Scientist: What is the target, and where does the antibody sit?

Colleague: It is a putative pterin-4-alpha-carbinolamine dehydratase from Planctomycetota. The antibody Fv is modelled against a helix and the loop that follows, a surface with acidic residues and threonines. All structures and outcomes here are computed rather than measured, with effects judged by comparing predicted interfaces.

Scientist: Here are the sequences, each chain numbered sequentially.

Target: MAKKPTRPAAGSGPSKAAAAPSAPTSAGGNHAPVISDAEIETRLTTMPEWGHVGEALQRTFIFPDFVKAMTFVDRVAEEAEKAQHHPDILIRYNKVTMTLSTHDSGGITQKDFDLAQAMDRLA

Starting antibody: VH: QVQLVQSGAEVKKPGASVKVSCKASGYTFTERPMNWMRQAPGQGLEWMGWIILSVGKPTYADKFQGRVTFTLDTSISTAYMELSRLRSDDTAVYYCARLQLNSEAKYYWGQGTLVTVSS VL: DVVMTQSPLSLPVTLGQPASISCRSSQSLLASNGKNALHWYLQKPGQSPQLLIYLASKRESGVPDRFSGSGSGTDFTLKISRVEAEDVGVYYCMQGLQLPFTFGQGTKLEIK

A model of the two together, with the target as the first chain:
Amino acid sequence: MAKKPTRPAAGSGPSKAAAAPSAPTSAGGNHAPVISDAEIETRLTTMPEWGHVGEALQRTFIFPDFVKAMTFVDRVAEEAEKAQHHPDILIRYNKVTMTLSTHDSGGITQKDFDLAQAMDRLA
Amino acid sequence: QVQLVQSGAEVKKPGASVKVSCKASGYTFTERPMNWMRQAPGQGLEWMGWIILSVGKPTYADKFQGRVTFTLDTSISTAYMELSRLRSDDTAVYYCARLQLNSEAKYYWGQGTLVTVSS
Amino acid sequence: DVVMTQSPLSLPVTLGQPASISCRSSQSLLASNGKNALHWYLQKPGQSPQLLIYLASKRESGVPDRFSGSGSGTDFTLKISRVEAEDVGVYYCMQGLQLPFTFGQGTKLEIK
């Protein structure tokens, strides 16, 4: 049955903010822009299996068996490495939960949407 | 099964405010917004805006900006819509609804709340 | 705002006969991911709207297979292969691509 997202909106993991930034090293000009919550929700209207969970996109993929699930994970790994952008991956037998956010930007960016769409094509 | 149950019908005078509640029963994912729509007598459906449940952040259609407020109490799975400075042309049935798909692939509308504005 | 135009607005149909409803949008509803953000709802008399078809062509769970949707971009069609008495009501198309979300005017389906 449907469950509330459990992933907190901690795009912060203990906050890089706490460790922080120094002015010269804020390579901020190279960070992908954070997409607003309203735009995220609008884009998700055509990505029905994805949810907006805190500061992340999340989807659980379900496969006939564990081997098929692991094959999908391997294909996702190839795409993530090409994109230099990597999901959190939770595997429970035939179910794979993918969680995407852009920690360097502090939210959800186009990189997250690009990889989410690639995962949808690979499923 | 998830249901959206709205508060009862209200009769208001012009200039007053109305607050409509929408309680989700069962488990409701907070992954997608709660939408508010209205339907004037004999008319079609009009989107008023939504509240993003995961962060409690509202977005209002321009027509209603400045007169409507969406709020949320996640502890009782209830969303609220308050419309102020009521006019006679605000007479309508007001709906809460989930219009966006989610992993459950379910869409639900509340039963509607008739708000009548008359002097 | 994206204008949604339905045709016809009134649709009397003989029981057991097919019905077809057109919906046209003022802008393309084809999202960058190849999906059309066009949805169909039925509002039966005295009831709130209920989803029939989402993403132009996908049937919602529990909706009979006599309902089908098609189209892309700006032109969409809802078809009922054999109209039954329970199909009476007002049909709305809705676009979910851009805020504000907008609905067609509605098509009232009645049995002759």

What does light-chain S32I do?

Colleague: It gives a large predicted loss. The serine has no steady target contact, and the isoleucine candidate cannot be placed reliably, so contacts offer no explanation.

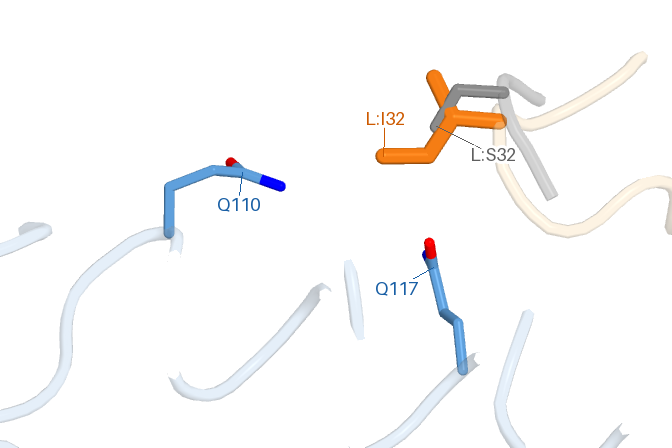
Light-chain S32I is overlaid on the earlier pose, with the old side chain gray, the new one orange, and target Gln110 and Gln117 blue. Throughout, dashed lines are the polar contacts of just the one model drawn; the text follows the consensus of the predictions, so the two can differ.

Scientist: And heavy-chain V55K?

Colleague: Predicted affinity increases sharply. In CDR-H2, valine only grazes target Asp37, whereas lysine lies against it and forms salt bridges with both Asp37 and Glu55. A long, positively charged side chain probably suits this acidic pair. This becomes the working design.

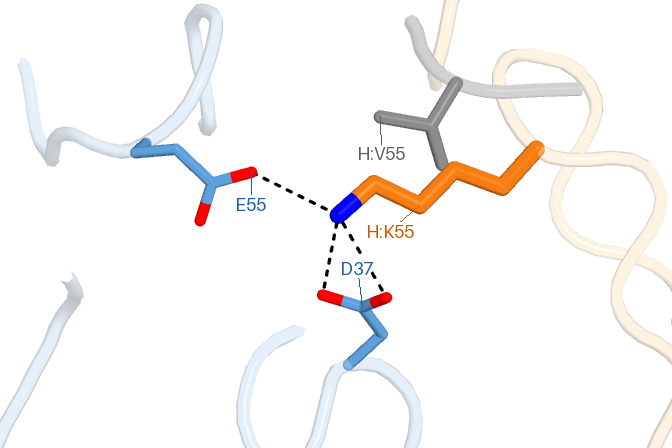
Heavy-chain V55K is shown with target Asp37 and Glu55.

Scientist: What about heavy-chain S103K + light-chain G96Q?

Colleague: The pair is predicted to improve binding, and both carry forward. Light-chain Gln96 keeps glycine's backbone hydrogen bond to target Thr45 and adds packing there. Heavy-chain Lys103 brushes target Glu49, where serine brushed Pro48. Either substitution could be responsible.

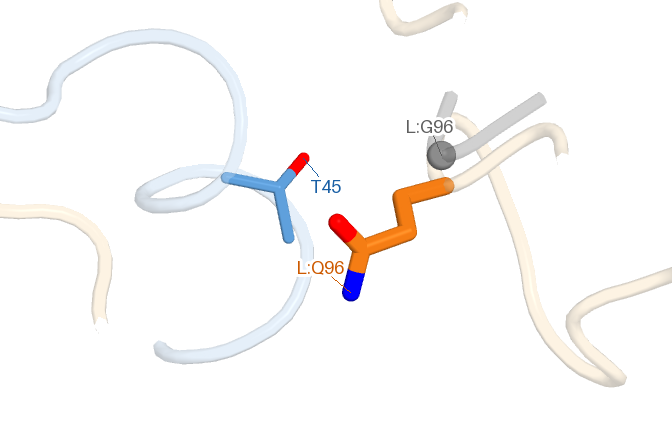
Light-chain G96Q is shown with target Thr45.

Scientist: Heavy-chain R32M + K55I?

Colleague: Predicted affinity decreases steeply. Methionine gives up arginine's contact with target Leu44 and its hydrogen bond to the target Trp50 backbone. Isoleucine still meets target Asp37 but cannot form salt bridges. The antibody shifts, and heavy-chain Lys57 also loses its bridge to Asp37.

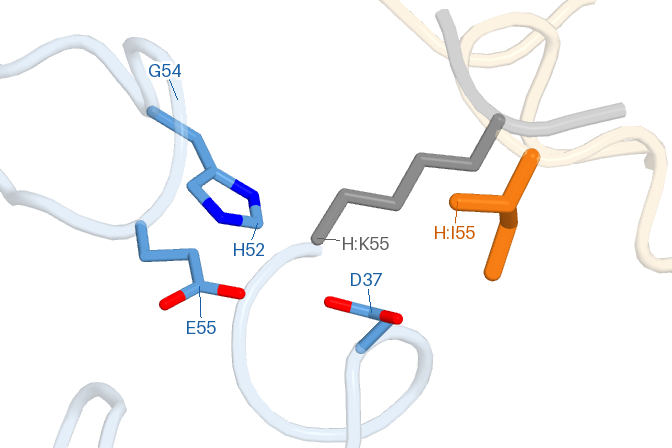
Heavy-chain K55I appears with target Asp37, His52, Gly54 and Glu55.

Scientist: How does heavy-chain K55P + L101R fare?

Colleague: It is predicted to diminish binding greatly. Neither new residue holds a steady contact in the altered pose, so lysine's salt bridges and leucine's packing against target Thr45 vanish together.

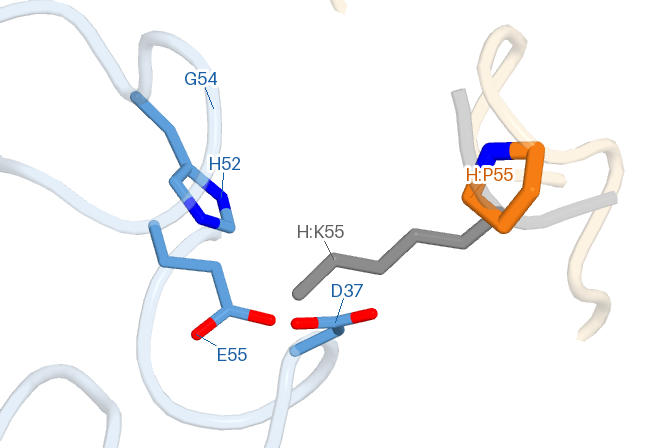
Heavy-chain K55P appears with target Asp37, His52, Gly54 and Glu55.

Scientist: And heavy-chain N102G?

Colleague: Predicted binding is essentially unchanged. Both asparagine and glycine only skim target Pro48, suggesting that this CDR-H3 side chain contributes little. The working design keeps asparagine.

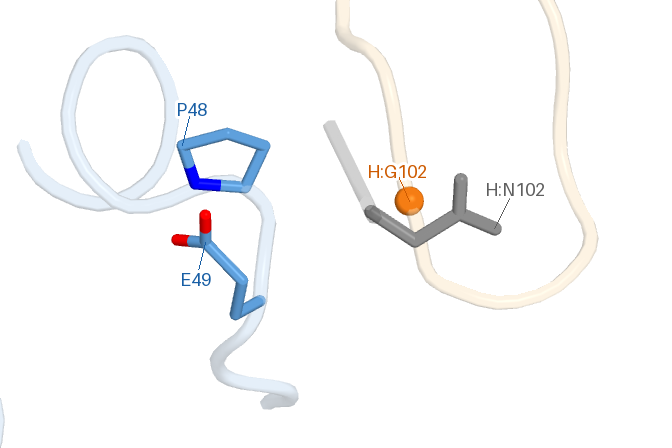
Heavy-chain N102G is drawn with target Pro48 and Glu49.

Scientist: What happens with light-chain A37L?

Colleague: There is a large predicted loss. Alanine lightly touches target Thr45 and Thr46, while leucine has no stable contact. The antibody moves, taking light-chain Lys35 and Leu55 off target Thr46. Perhaps the larger side chain cannot fit the earlier arrangement.

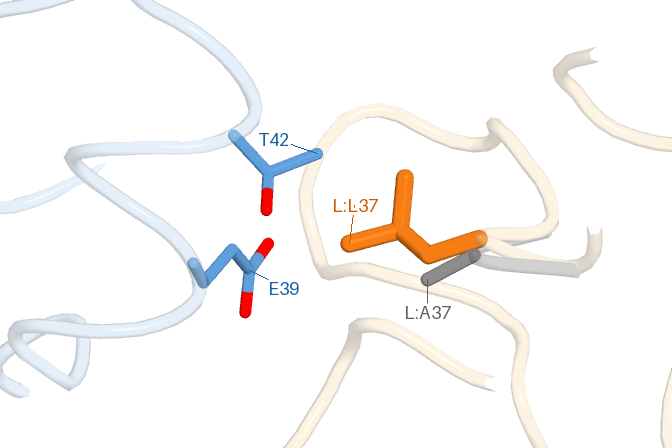
Light-chain A37L is shown with target Glu39 and Thr42, the old antibody overlaid on the new pose.

Scientist: Light-chain N33Q?

Colleague: It is predicted to impair binding. The longer glutamine reaches target Met47 and hydrogen-bonds to Gln117, but gives up asparagine's bond to the Thr46 backbone. Light-chain Leu55 also leaves target Pro48. The new contacts apparently fail to compensate.

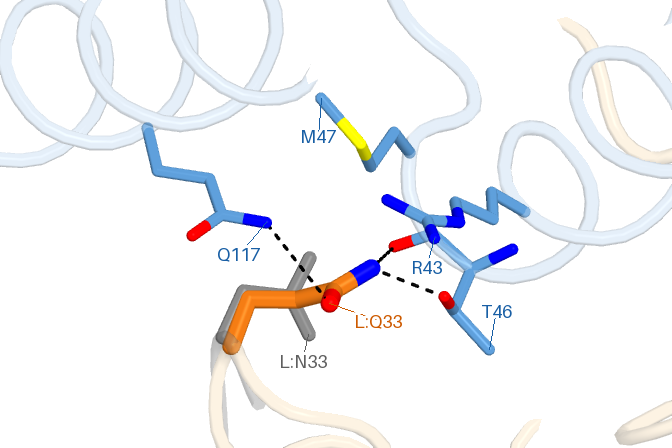
Light-chain N33Q appears with target Arg43, Thr46, Met47 and Gln117.

Scientist: What about heavy-chain K55Y?

Colleague: Predicted affinity decreases greatly. Tyrosine hydrogen-bonds to the backbone of target Gly54, but both salt bridges disappear. As a lone substitution, it supports the inference that lysine's charge matters.

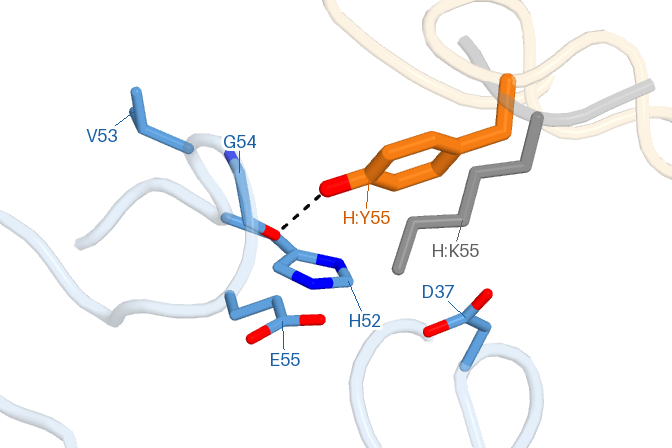
Heavy-chain K55Y is drawn with target Asp37 and His52 through Glu55.

Scientist: And heavy-chain W50Y?

Colleague: This candidate shows a large predicted loss. Tryptophan spans target Ala38, Glu41 and Thr42, whereas tyrosine offers a hydrogen bond to the Ala38 backbone. The broader ring system probably covers the helix better.

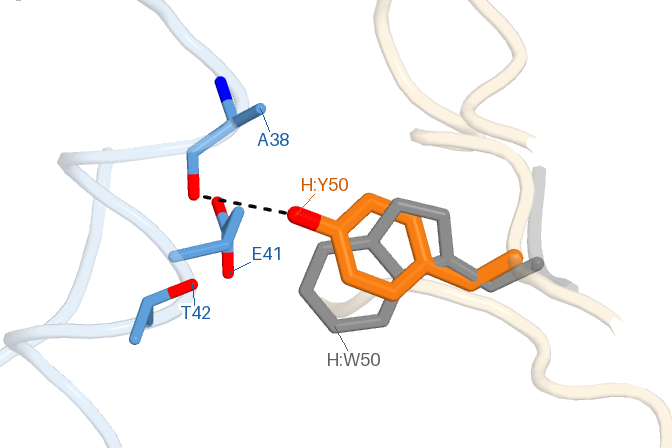
Heavy-chain W50Y is shown with target Ala38, Glu41 and Thr42.

Scientist: Heavy-chain K103E?

Colleague: It is predicted to diminish binding. Lysine's faint contact with target Glu49 goes, and the pose changes. Repulsion between the two glutamates is a plausible cause.

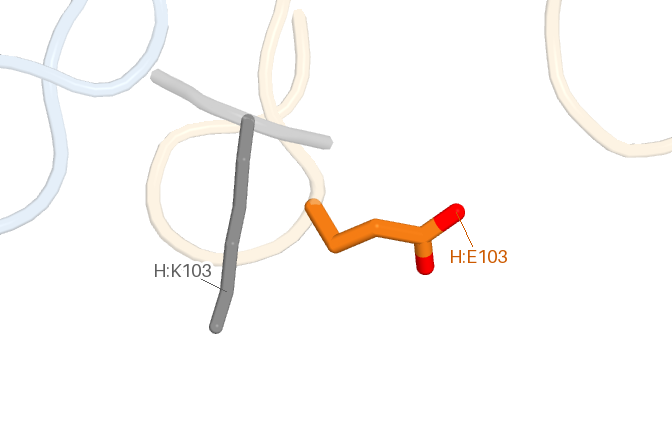
Heavy-chain K103E is shown with the old antibody overlaid on the new pose and no target residue near enough to draw.

Scientist: How about heavy-chain L101F + light-chain A31N + S32F?

Colleague: Predicted affinity stays about level, so the working design stands. Heavy-chain Phe101 trades target Thr45 for Glu49 and Trp50. Light-chain Asn31 hydrogen-bonds to target Thr46, where alanine packed, and light-chain Phe32 rests against target Arg43, Met47, Phe113 and Gln117, where serine only grazed Gln117. However, the pose moves and three other light-chain residues lose contacts with Thr46, which may cancel the additions.

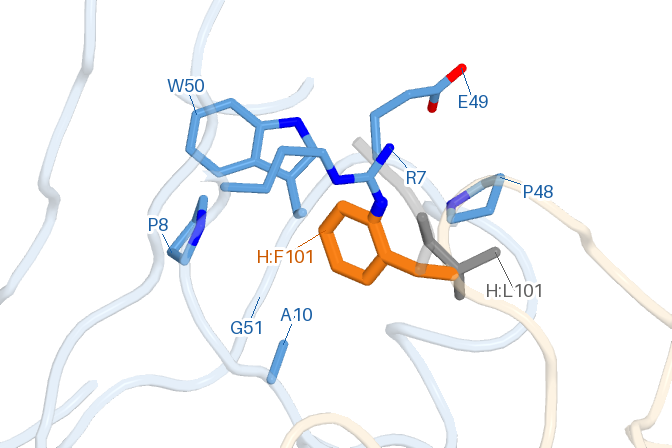
Heavy-chain L101F appears with target residues including Pro48, Glu49 and Trp50.

Scientist: Light-chain L99A?

Colleague: That brings a predicted loss. Leucine only brushes target Ala38 and Thr42, yet with alanine those contacts go and the antibody shifts. Leucine may help seat CDR-L3, though such faint contacts explain little.

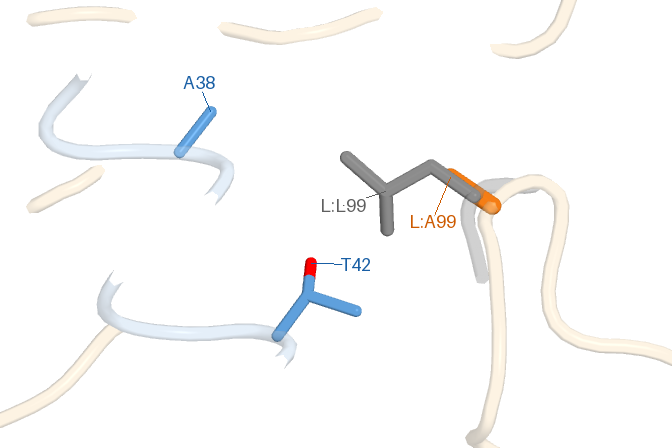
Light-chain L99A is drawn with target Ala38 and Thr42.

Scientist: And heavy-chain N102D + light-chain A31K + L55N?

Colleague: Together they are predicted to impair binding severely. Beforehand, light-chain Ala31 and Leu55 rest on target Thr46, with Leu55 also covering Pro48, which heavy-chain Asn102 skims. The candidate has no dependable pose, so its contacts are unknown and no single substitution can be blamed.

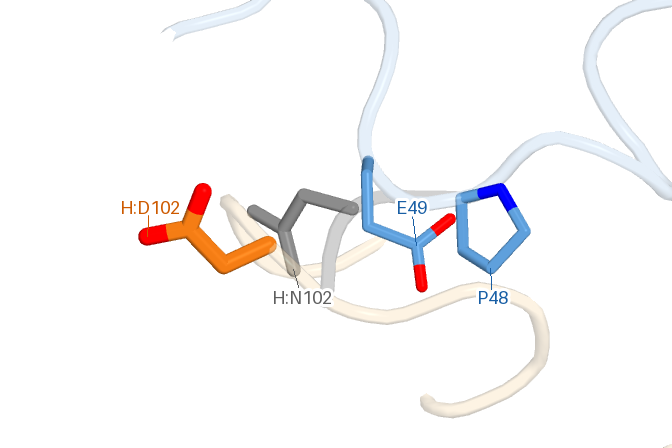
Heavy-chain N102D is overlaid on the earlier pose with target Pro48 and Glu49.

Scientist: What does heavy-chain R32Y + L101F do?

Colleague: Predicted affinity decreases. Tyrosine loses arginine's hold on target Leu44 and the Trp50 backbone. In the shifted pose, phenylalanine merely grazes target Thr45 and Pro48, where leucine packed against Thr45. Either loss could matter.

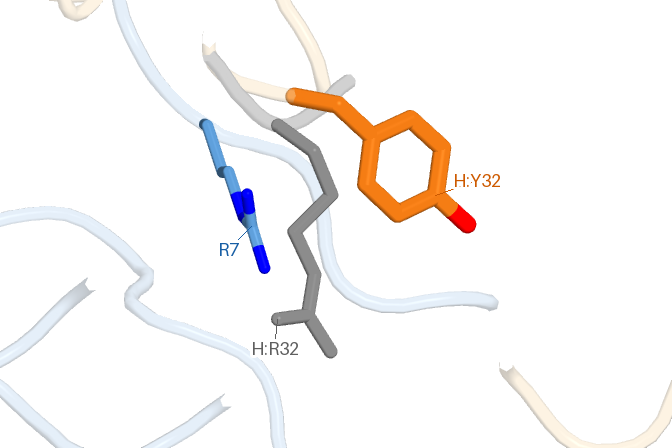
Heavy-chain R32Y is shown with target Arg7, the old antibody overlaid on the new pose.

Scientist: Light-chain S32A + L55F + L97I?

Colleague: The trio is predicted to boost binding and joins the working design. The pose adjusts, and light-chain Phe55 adds target Thr45 to leucine's contacts with Thr46 and Pro48. Light-chain positions 32 and 97 still only skim target Gln117 and Thr42, respectively. Wider aromatic packing is a plausible reason, but no candidate isolates it.

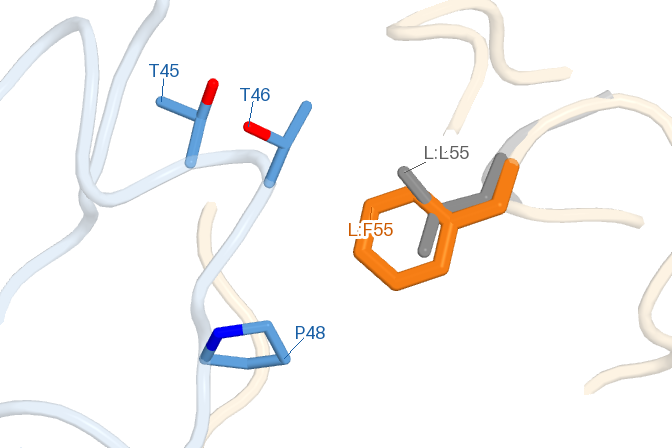
Light-chain L55F is shown with target Thr45, Thr46 and Pro48, the old antibody overlaid on the new pose.

Scientist: And heavy-chain K55H + light-chain K35T + Q96Y?

Colleague: The result is a predicted loss. Histidine, usually neutral, just touches target Asp37 and His52, without lysine's salt bridges or hydrogen bonds. Light-chain Thr35 preserves packing against target Thr46, while light-chain Tyr96 stays on target Thr45 but loses the backbone hydrogen bond. The pose also moves, and the effects cannot be separated.

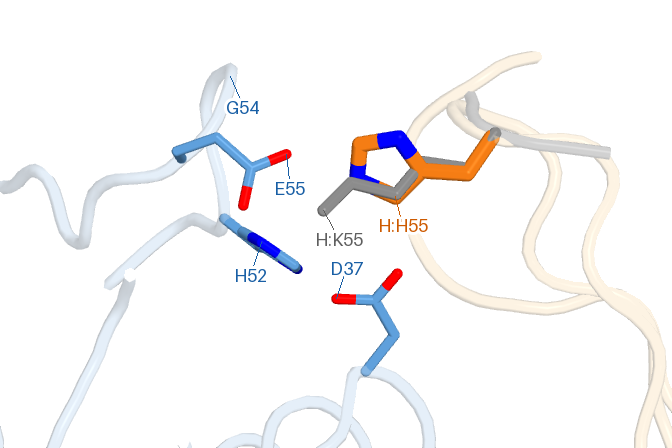
Heavy-chain K55H is shown with target Asp37, His52, Gly54 and Glu55, the old antibody overlaid on the new pose.

Scientist: Which candidate ranks highest overall?

Colleague: The one carrying heavy-chain V55K + S103K and light-chain S32A + L55F + G96Q + L97I, with a large predicted gain over the start.

Its sequence: VH: QVQLVQSGAEVKKPGASVKVSCKASGYTFTERPMNWMRQAPGQGLEWMGWIILSKGKPTYADKFQGRVTFTLDTSISTAYMELSRLRSDDTAVYYCARLQLNKEAKYYWGQGTLVTVSS VL: DVVMTQSPLSLPVTLGQPASISCRSSQSLLAANGKNALHWYLQKPGQSPQLLIYFASKRESGVPDRFSGSGSGTDFTLKISRVEAEDVGVYYCMQQIQLPFTFGQGTKLEIK

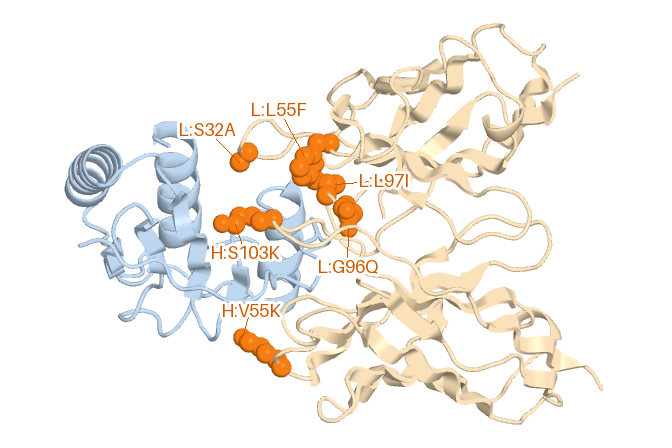
The final complex has the target pale blue, the antibody pale orange, and side chains that differ from the start as orange spheres.

Scientist: So what does this target want from a binder?

Colleague: The predictions favor lysine at heavy-chain position 55, bridging target Asp37 and Glu55, and the broad rings of heavy-chain Trp50 against the helix. Around target Thr45, Thr46 and Pro48, they favor close packing and backbone hydrogen bonds, with light-chain Asn33 supplying a short amide and light-chain Ala37 staying small. Light-chain Phe55 and Gln96 and heavy-chain Arg32 also appear suitable, though that evidence comes from combined substitutions.

They disfavor removing the charge at heavy-chain position 55, putting glutamate at heavy-chain position 103, or trimming light-chain Leu99 to alanine. New contacts toward target Gln117 bring no predicted gain in candidates that also loosen the hold on Thr46.